Minibinder design against a CGNR zinc finger protein

This site on a zinc finger CGNR domain-containing protein from Ktedonobacteraceae mixes nonpolar and charged chemistry. A proline, an isoleucine and several aromatic rings lie among acidic side chains and arginines, so a binder has to cover the nonpolar surface without cutting charged groups off from water and leaving them unpaired.

Target sequence: MEAACLDFFCSERRDYRGDGRVIEDRLKQPVWLEQFLTRWNLHIGSVPDQRVLEELSKLRSQLRRIVEHLNAGQHLSDEEIALLNDYLQAISFRHRLSRQENTYVLQEDALVKDWRWVQAEIVVSFVEVVSQSEPSRIKICENQQCRWIYYDESRGHSRRWCSPICANIMRVRHFRERQRNQNRQQDNIRQ

Starting binder: SLLEEAYRRSPRLRARLRRRGYTDAQVREALAAMSPLLSPELIRGLSDDQIAQVVRHYYHHDA

The predicted pose of the binder on its target:
Amino acid sequence: MEAACLDFFCSERRDYRGDGRVIEDRLKQPVWLEQFLTRWNLHIGSVPDQRVLEELSKLRSQLRRIVEHLNAGQHLSDEEIALLNDYLQAISFRHRLSRQENTYVLQEDALVKDWRWVQAEIVVSFVEVVSQSEPSRIKICENQQCRWIYYDESRGHSRRWCSPICANIMRVRHFRERQRNQNRQQDNIRQ
Amino acid sequence: SLLEEAYRRSPRLRARLRRRGYTDAQVREALAAMSPLLSPELIRGLSDDQIAQVVRHYYHHDA
Repeated sequence: MEAACLDFFCSERRDYRGDGRVIEDRLKQPVWLEQFLTRWNLHIGSVPDQRVLEELSKLRSQLRRIVEHLNAGQHLSDEEIALLNDYLQAISFRHRLSRQENTYVLQEDALVKDWRWVQAEIVVSFVEVVSQSEPSRIKICENQQCRWIYYDESRGHSRRWCSPICANIMRVRHFRERQRNQNRQQDNIRQ
Repeated sequence: SLLEEAYRRSPRLRARLRRRGYTDAQVREALAAMSPLLSPELIRGLSDDQIAQVVRHYYHHDA
């Protein structure tokens, strides 16, 4: 699954093999941000100032908290729906019919394409991803040093990690913890 | 590498990664870089979607 919201969550990079600290915030990297906007057809004719970057960072945090609640088995609360609607309803659209090859496409055009439109489109992407299945397939990696938000494409909704890389990290970590517990039990017996 | 061989043998996986916007060269770079982090036993059990997750992991975490 590829979606604007999933790439947007990847703007925060962590030391997933080490201590899990944030090592990079890609929202603060103009090249990364421009590539993200271009990929998702969200490019606008203005450069983001510090206030816009703070608003994008806030949106990222707000959406991450919603994913945490969904992963705990919850549905969207009335407060979370209101939050998402604040973004969605901040902009106005009109319908436009266009010809595409030998067919017709009904499009929605934003009246103003500014940073509020960018934020609204990220929220549209998020809502579309969340609404595709029940329970939602949007998940947080259970490697505590990773915590990457990913889409679980497994048939049984059974993935716990964002990729086989983190699955192997956790398998090795669990093995090492069992060895330490066995060593501690032997030491306690000898006390 | 065993991941690169799995990629080469699967037209479905190649089509999936192309739809996600990766070139063949990008996929091969990711799989070569990430293969040492996975045991051969684990690699043999990976599905096409899991191999695609390895490629995405490389470009978002390590590249």

The starting binder lays its fifth helix across the target's Tyr16, Trp148, Ser163 and Pro164. Its third and fourth helices meet target Ile165 and Asn168, and its second offers arginines to target Glu2 and Glu153. All structures and outcomes are computed rather than measured, with each effect judged by comparing modelled interfaces. Each variant is compared with its parent, the best design up to that point.

The first variant has arginine in place of Glu29, a third-helix residue with no steady target contact. The result is a predicted gain, and this becomes the parent. Arg29 makes no steady contact either, and elsewhere the salt bridges from binder Arg16 to target Glu153 and from binder Asp49 to target Arg159 disappear. Binder Gln53 now lies against target Arg159 and Pro164, but the contacts do not clearly explain the gain.

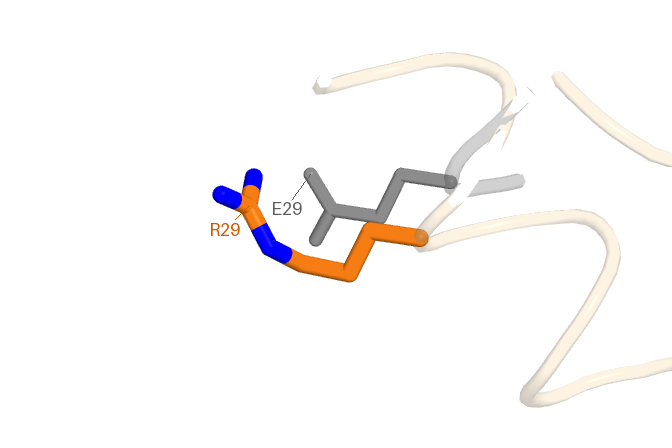
Arginine (orange) in place of Glu29 (gray), with no target residue, blue in these close-ups, near enough to be drawn. Throughout, dashed lines are the polar contacts of just the one model drawn; the text counts only contacts that most of the models share.

Next comes isoleucine in place of Val54, which rests on target Pro164 from the fifth helix. The prediction is essentially unchanged, and the parent stays. Ile54 also reaches target Ile165, so there seems to be room for an extra methyl group but little reward for it.

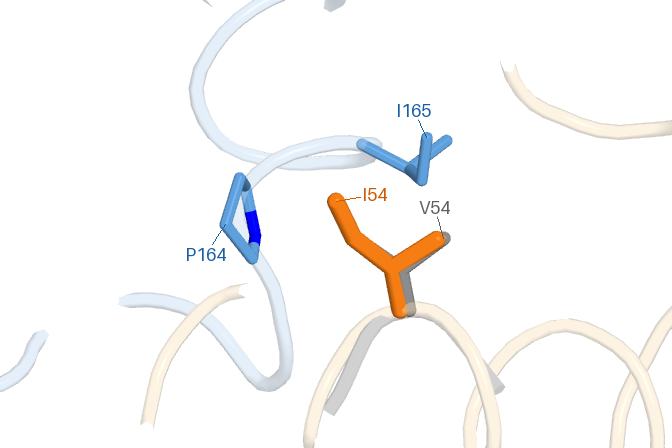
Isoleucine in place of Val54, with target Pro164 and Ile165.

One variant combines phenylalanine in place of Leu38, glutamate in place of Ala52 and tyrosine in place of Asp62. In the parent, loop residue Leu38 contacts target Ile165 and Asn168, Ala52 has no steady partner, and Asp62 hydrogen-bonds to target Tyr16. A large predicted loss follows. Phe38 lies on target Pro164 and Ile165 and Tyr62 keeps the hydrogen bond, but binder Leu37 loses Ile165 and binder His61 loses target Trp148. The new rings may displace their neighbours, though no single change can be blamed.

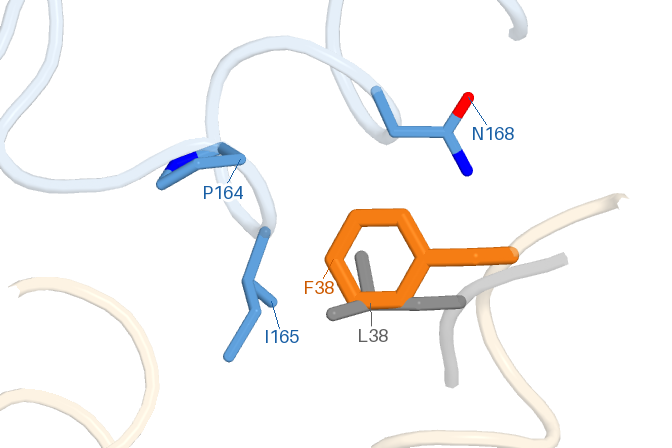
Phenylalanine in place of Leu38, with target Pro164, Ile165 and Asn168.

Glutamine in place of Leu42, a fourth-helix residue lying against target Asn168, is paired with isoleucine in place of Val54, over target Pro164. The pair gives a predicted loss. Gln42 hydrogen-bonds to Asn168 and Ile54 adds target Ile165, while binder Gln53 leaves target Arg159 and Pro164. Since Ile54 alone is neutral, suspicion falls on the glutamine.

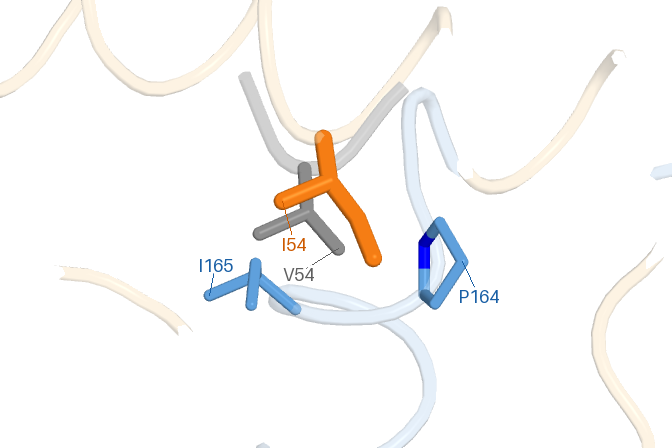
Isoleucine in place of Val54, beside target Pro164 and Ile165.

Glutamine in place of Leu42 is then tried alone, at the same contact with target Asn168. This too is a predicted loss. The hydrogen bond forms and no other contact changes, suggesting that in this parent it does not repay the loss of leucine's packing.

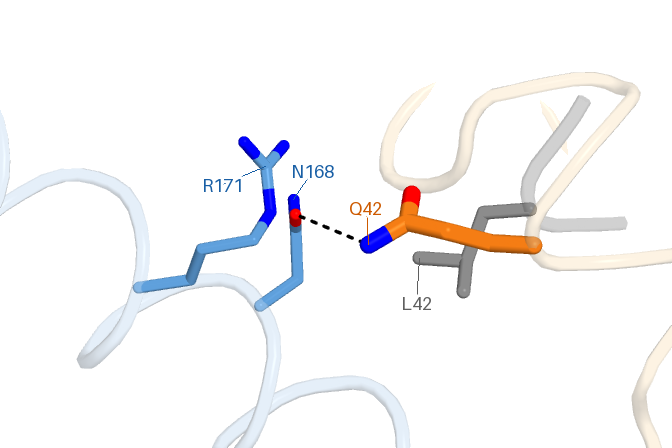
Glutamine in place of Leu42, with target Asn168 and Arg171.

Another variant joins glutamine in place of Leu42, beside target Asn168, with leucine in place of Arg56, a fifth-helix residue that in the parent hydrogen-bonds to the backbone of target Met1. Together they bring a predicted gain, and both are carried forward. Gln42 again bonds to Asn168, Leu56 only grazes target Trp148, and binder Arg16 regains its salt bridge to target Glu153. Because Gln42 alone loses ground, the change at 56 accounts for the gain here. Arginine's bulky guanidinium group may fit this spot poorly.

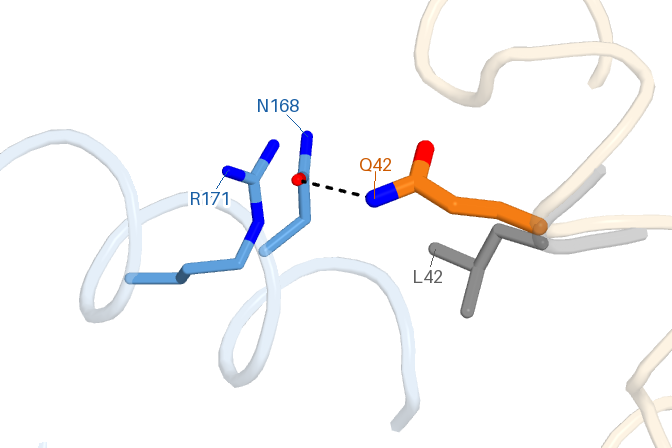
Glutamine in place of Leu42, near target Asn168 and Arg171.

The new parent receives isoleucine in place of Val54, still on target Pro164. No appreciable change is predicted, so valine stays. The added contact with target Ile165 again appears to bring little.

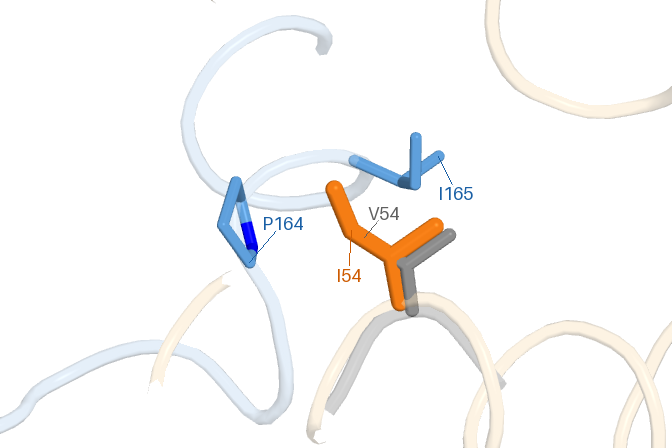
Isoleucine in place of Val54, shown with target Pro164 and Ile165.

Aspartate in place of Arg19, isoleucine in place of Met34 and alanine in place of Gln42 come together. Arg19 brushes target Glu2 from the second helix, Met34 covers target Ile165 from the third, and Gln42 bonds to target Asn168. The outcome is a predicted loss. Asp19 and Ile34 keep the old partners, but Ala42 has none and binder Leu37 slips off Ile165. Thinner coverage of this target helix, or an acid near Glu2, could be responsible.

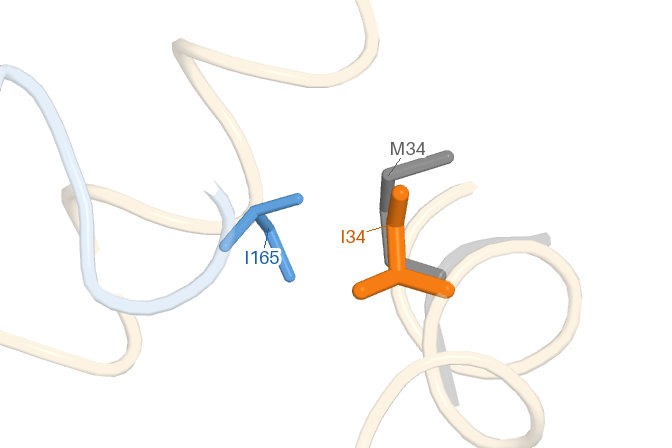
Isoleucine in place of Met34, with target Ile165.

The next variant has tyrosine in place of Arg20, which forms a salt bridge with target Glu2, and aspartate in place of Val54, on target Pro164. The predicted loss is large. The binder shifts, with Tyr20 hydrogen-bonding to target Asp7 and Asp54 pairing with target Arg159, while binder Leu37 loses target Arg17 and Asn168. A carboxylate against proline is probably costly to desolvate, although removing Arg20 may matter as much.

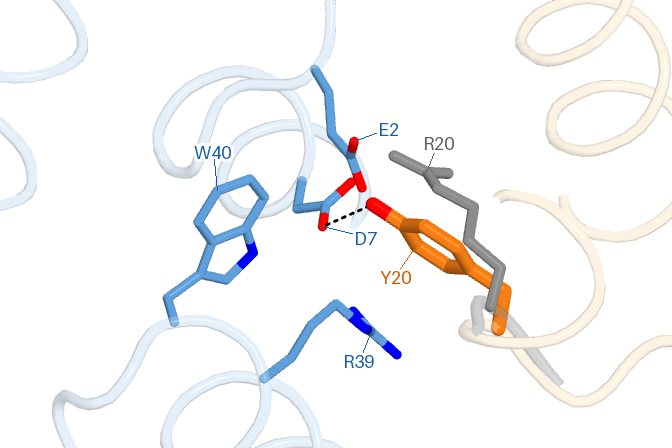
Tyrosine in place of Arg20, the old binder overlaid on the new pose, with target Glu2, Asp7, Arg39 and Trp40.

In the fifth helix, phenylalanine in place of Leu56 accompanies leucine in place of Tyr59. The old residues lightly touch target Trp148 and Arg26, respectively. This variant shows a predicted loss. Phe56 still only skims Trp148 and Leu59 has no steady contact, so a small contact seems to be surrendered with no aromatic stacking in return.

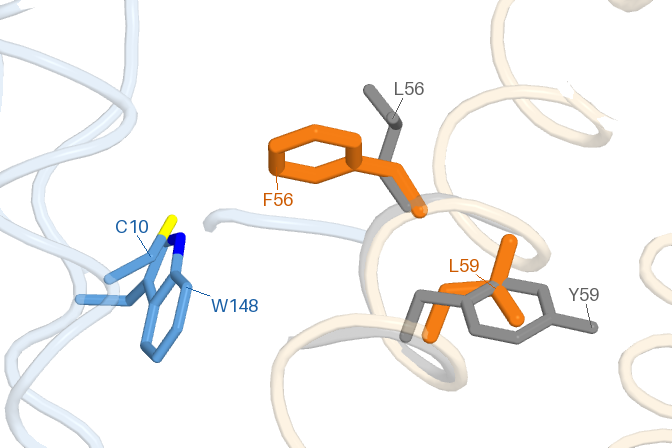
Phenylalanine in place of Leu56 and leucine in place of Tyr59, with target Cys10 and Trp148.

Leucine in place of Arg16 is combined with phenylalanine in place of Gln42 and asparagine in place of His57. Arg16 pairs with target Glu153 and Gln42 with target Asn168, while His57, in the fifth helix, hydrogen-bonds to target Tyr16 and Ser163 and touches Ile165. A large loss is predicted. Leu16 has no partner, Phe42 lies on target Pro164 and Asn168, and binder Leu37 loses Ile165. Asn57 retains histidine's contacts, though it may fill the space less well.

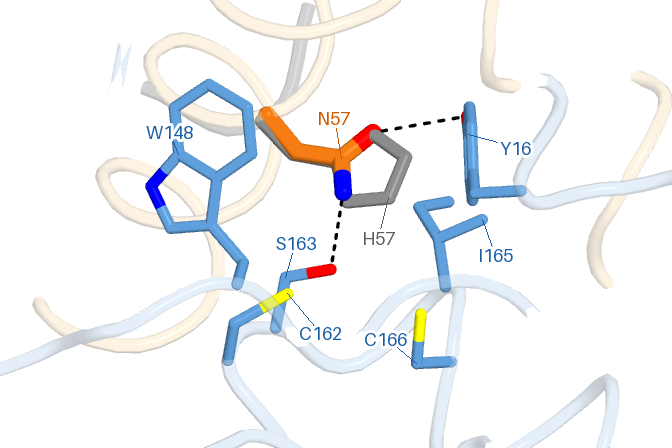
Asparagine in place of His57, with target Tyr16, Trp148, Ser163 and Ile165 among the residues drawn.

The fifth helix next takes tyrosine in place of Gln53, glutamate in place of Tyr59 and isoleucine in place of Asp62. Gln53 lies against target Arg159 and Ser163, Tyr59 grazes target Arg26, and Asp62 bonds to target Tyr16. These produce a large predicted loss. Tyr53 reaches target Trp148 and the backbone of Tyr151, and Glu59 stays marginal. Ile62 cannot keep the hydrogen bond and binder His61 leaves Trp148, so a loosened helix end is one plausible cause.

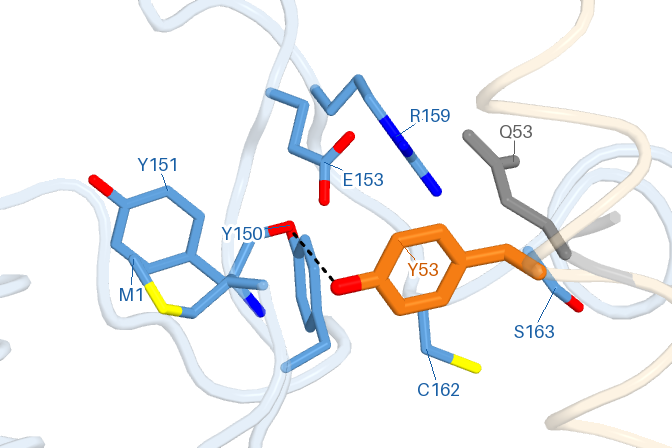
Tyrosine in place of Gln53, with target residues including Tyr151, Arg159 and Ser163.

Leucine in place of Arg16, the partner of target Glu153, is now tested by itself. The prediction holds about level, and the parent stays. Leu16 makes no steady contact, so the salt bridge appears dispensable. The earlier large loss involving Leu16 therefore more likely comes from Phe42, Asn57 or the combination.

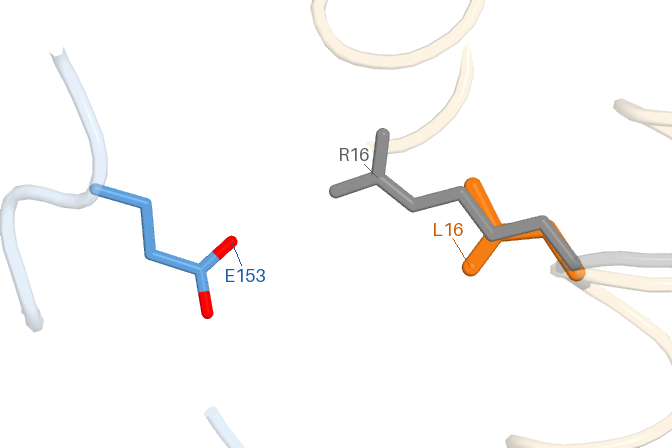
Leucine in place of Arg16, with target Glu153.

Arginine in place of Leu46, a loop residue on target Pro164, comes with histidine in place of Leu56, at the edge of target Trp148. The variant suffers a large predicted loss. Arg46 stays on Pro164, His56 settles against Trp148, and binder Gln42 moves its hydrogen bond from target Asn168 to the Pro164 backbone. Charge against the proline may again be unfavorable, but histidine's share is unknown.

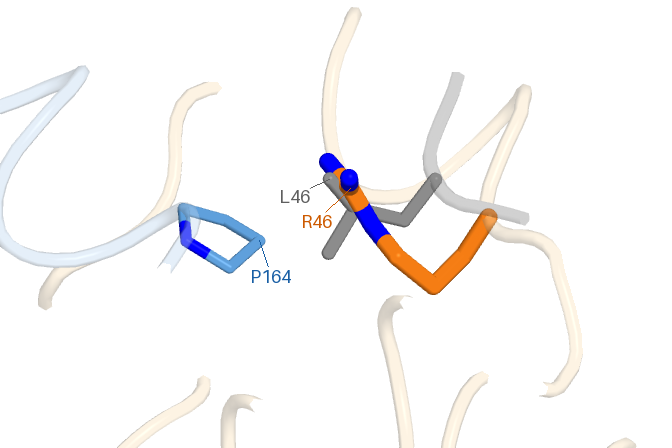
Arginine in place of Leu46, with target Pro164.

Another variant carries alanine in place of Val27, glutamate in place of Leu37 and lysine in place of Leu56. In the third helix, Val27 has no steady contact, while Leu37 touches target Arg17 and Ile165 and makes a backbone hydrogen bond to Asn168. Leu56 skims target Trp148. The combination yields a predicted gain and becomes the parent. Glu37 forms a salt bridge with Arg17 while keeping the other contacts, Lys56 lies on Trp148 and pairs with target Glu2 and Asp7, and Ala27 has no partner. Both charged residues offer a hydrocarbon stem for packing and a tip of complementary charge, a likely source of the gain, though neither is tested alone.

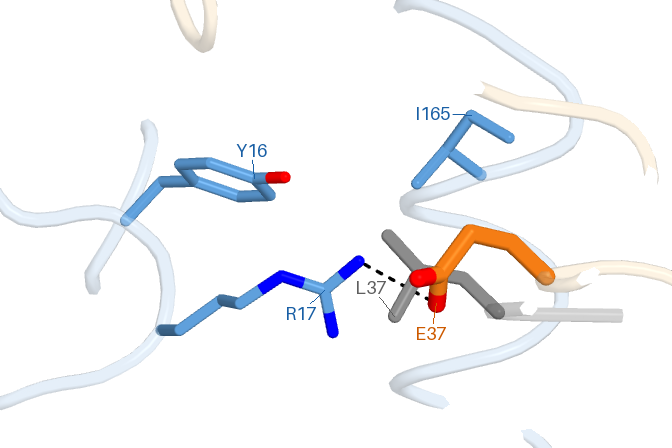
Glutamate in place of Leu37, with target Tyr16, Arg17 and Ile165.

Leucine in place of Arg20, phenylalanine in place of Gln42 and valine in place of Lys56 follow. Arg20 and Lys56 both pair with target Glu2, Lys56 also with Asp7, and Gln42 bonds to target Asn168. The result is a large predicted loss. Leu20 and Val56 make no steady contact, Phe42 spreads over target Pro164, Ile165 and Asn168, and the binder shifts, taking its Met34 off Ile165. The missing salt bridges may release one side of the interface, or the ring may push on the other.

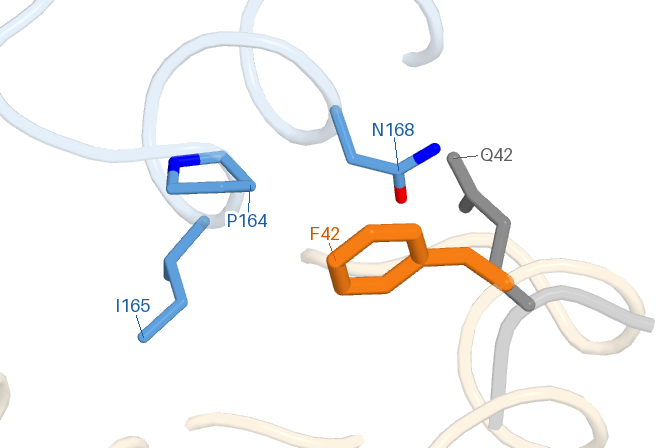
Phenylalanine in place of Gln42, the old binder overlaid on the new pose, with target Pro164, Ile165 and Asn168.

The best design overall carries Ala27, Arg29, Glu37, Gln42 and Lys56. It shows a large predicted gain over the start, and its interface is modelled with confidence.

Final binder: SLLEEAYRRSPRLRARLRRRGYTDAQARRALAAMSPELSPEQIRGLSDDQIAQVVKHYYHHDA

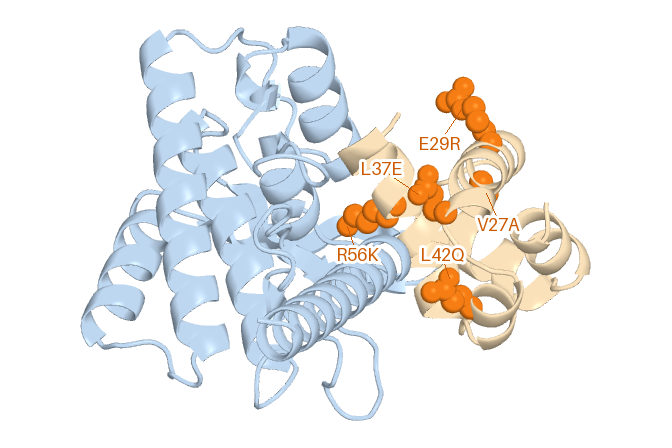
The final complex, with the target pale blue, the binder pale orange and side chains that differ from the start as orange spheres.

The predictions favor a nonpolar cover for target Pro164 and Ile165, supplied by binder Met34, Leu38, Leu46 and Val54, with isoleucine equally acceptable at 54. Around it they favor complementary charges on flexible side chains: Glu37 toward target Arg17, Arg20 toward target Glu2, and Lys56 toward Glu2 and Asp7. Charge alone does not explain position 56, since leucine there does better than arginine. The best design also keeps hydrogen bonds from His57 and Asp62 to target Tyr16, and the untested His60 against target Trp148. Binder Arg16 appears optional, Gln42 is retained without evidence that it beats leucine, and Arg29 helps for no evident reason.

The predictions argue against charges at binder positions 46 and 54, phenylalanine at 38 or 42, and removing Arg20, His57 or Asp62. Each of these warnings comes from variants with several changes, so each is provisional. An added contact or hydrogen bond is not by itself enough for a predicted gain on this target.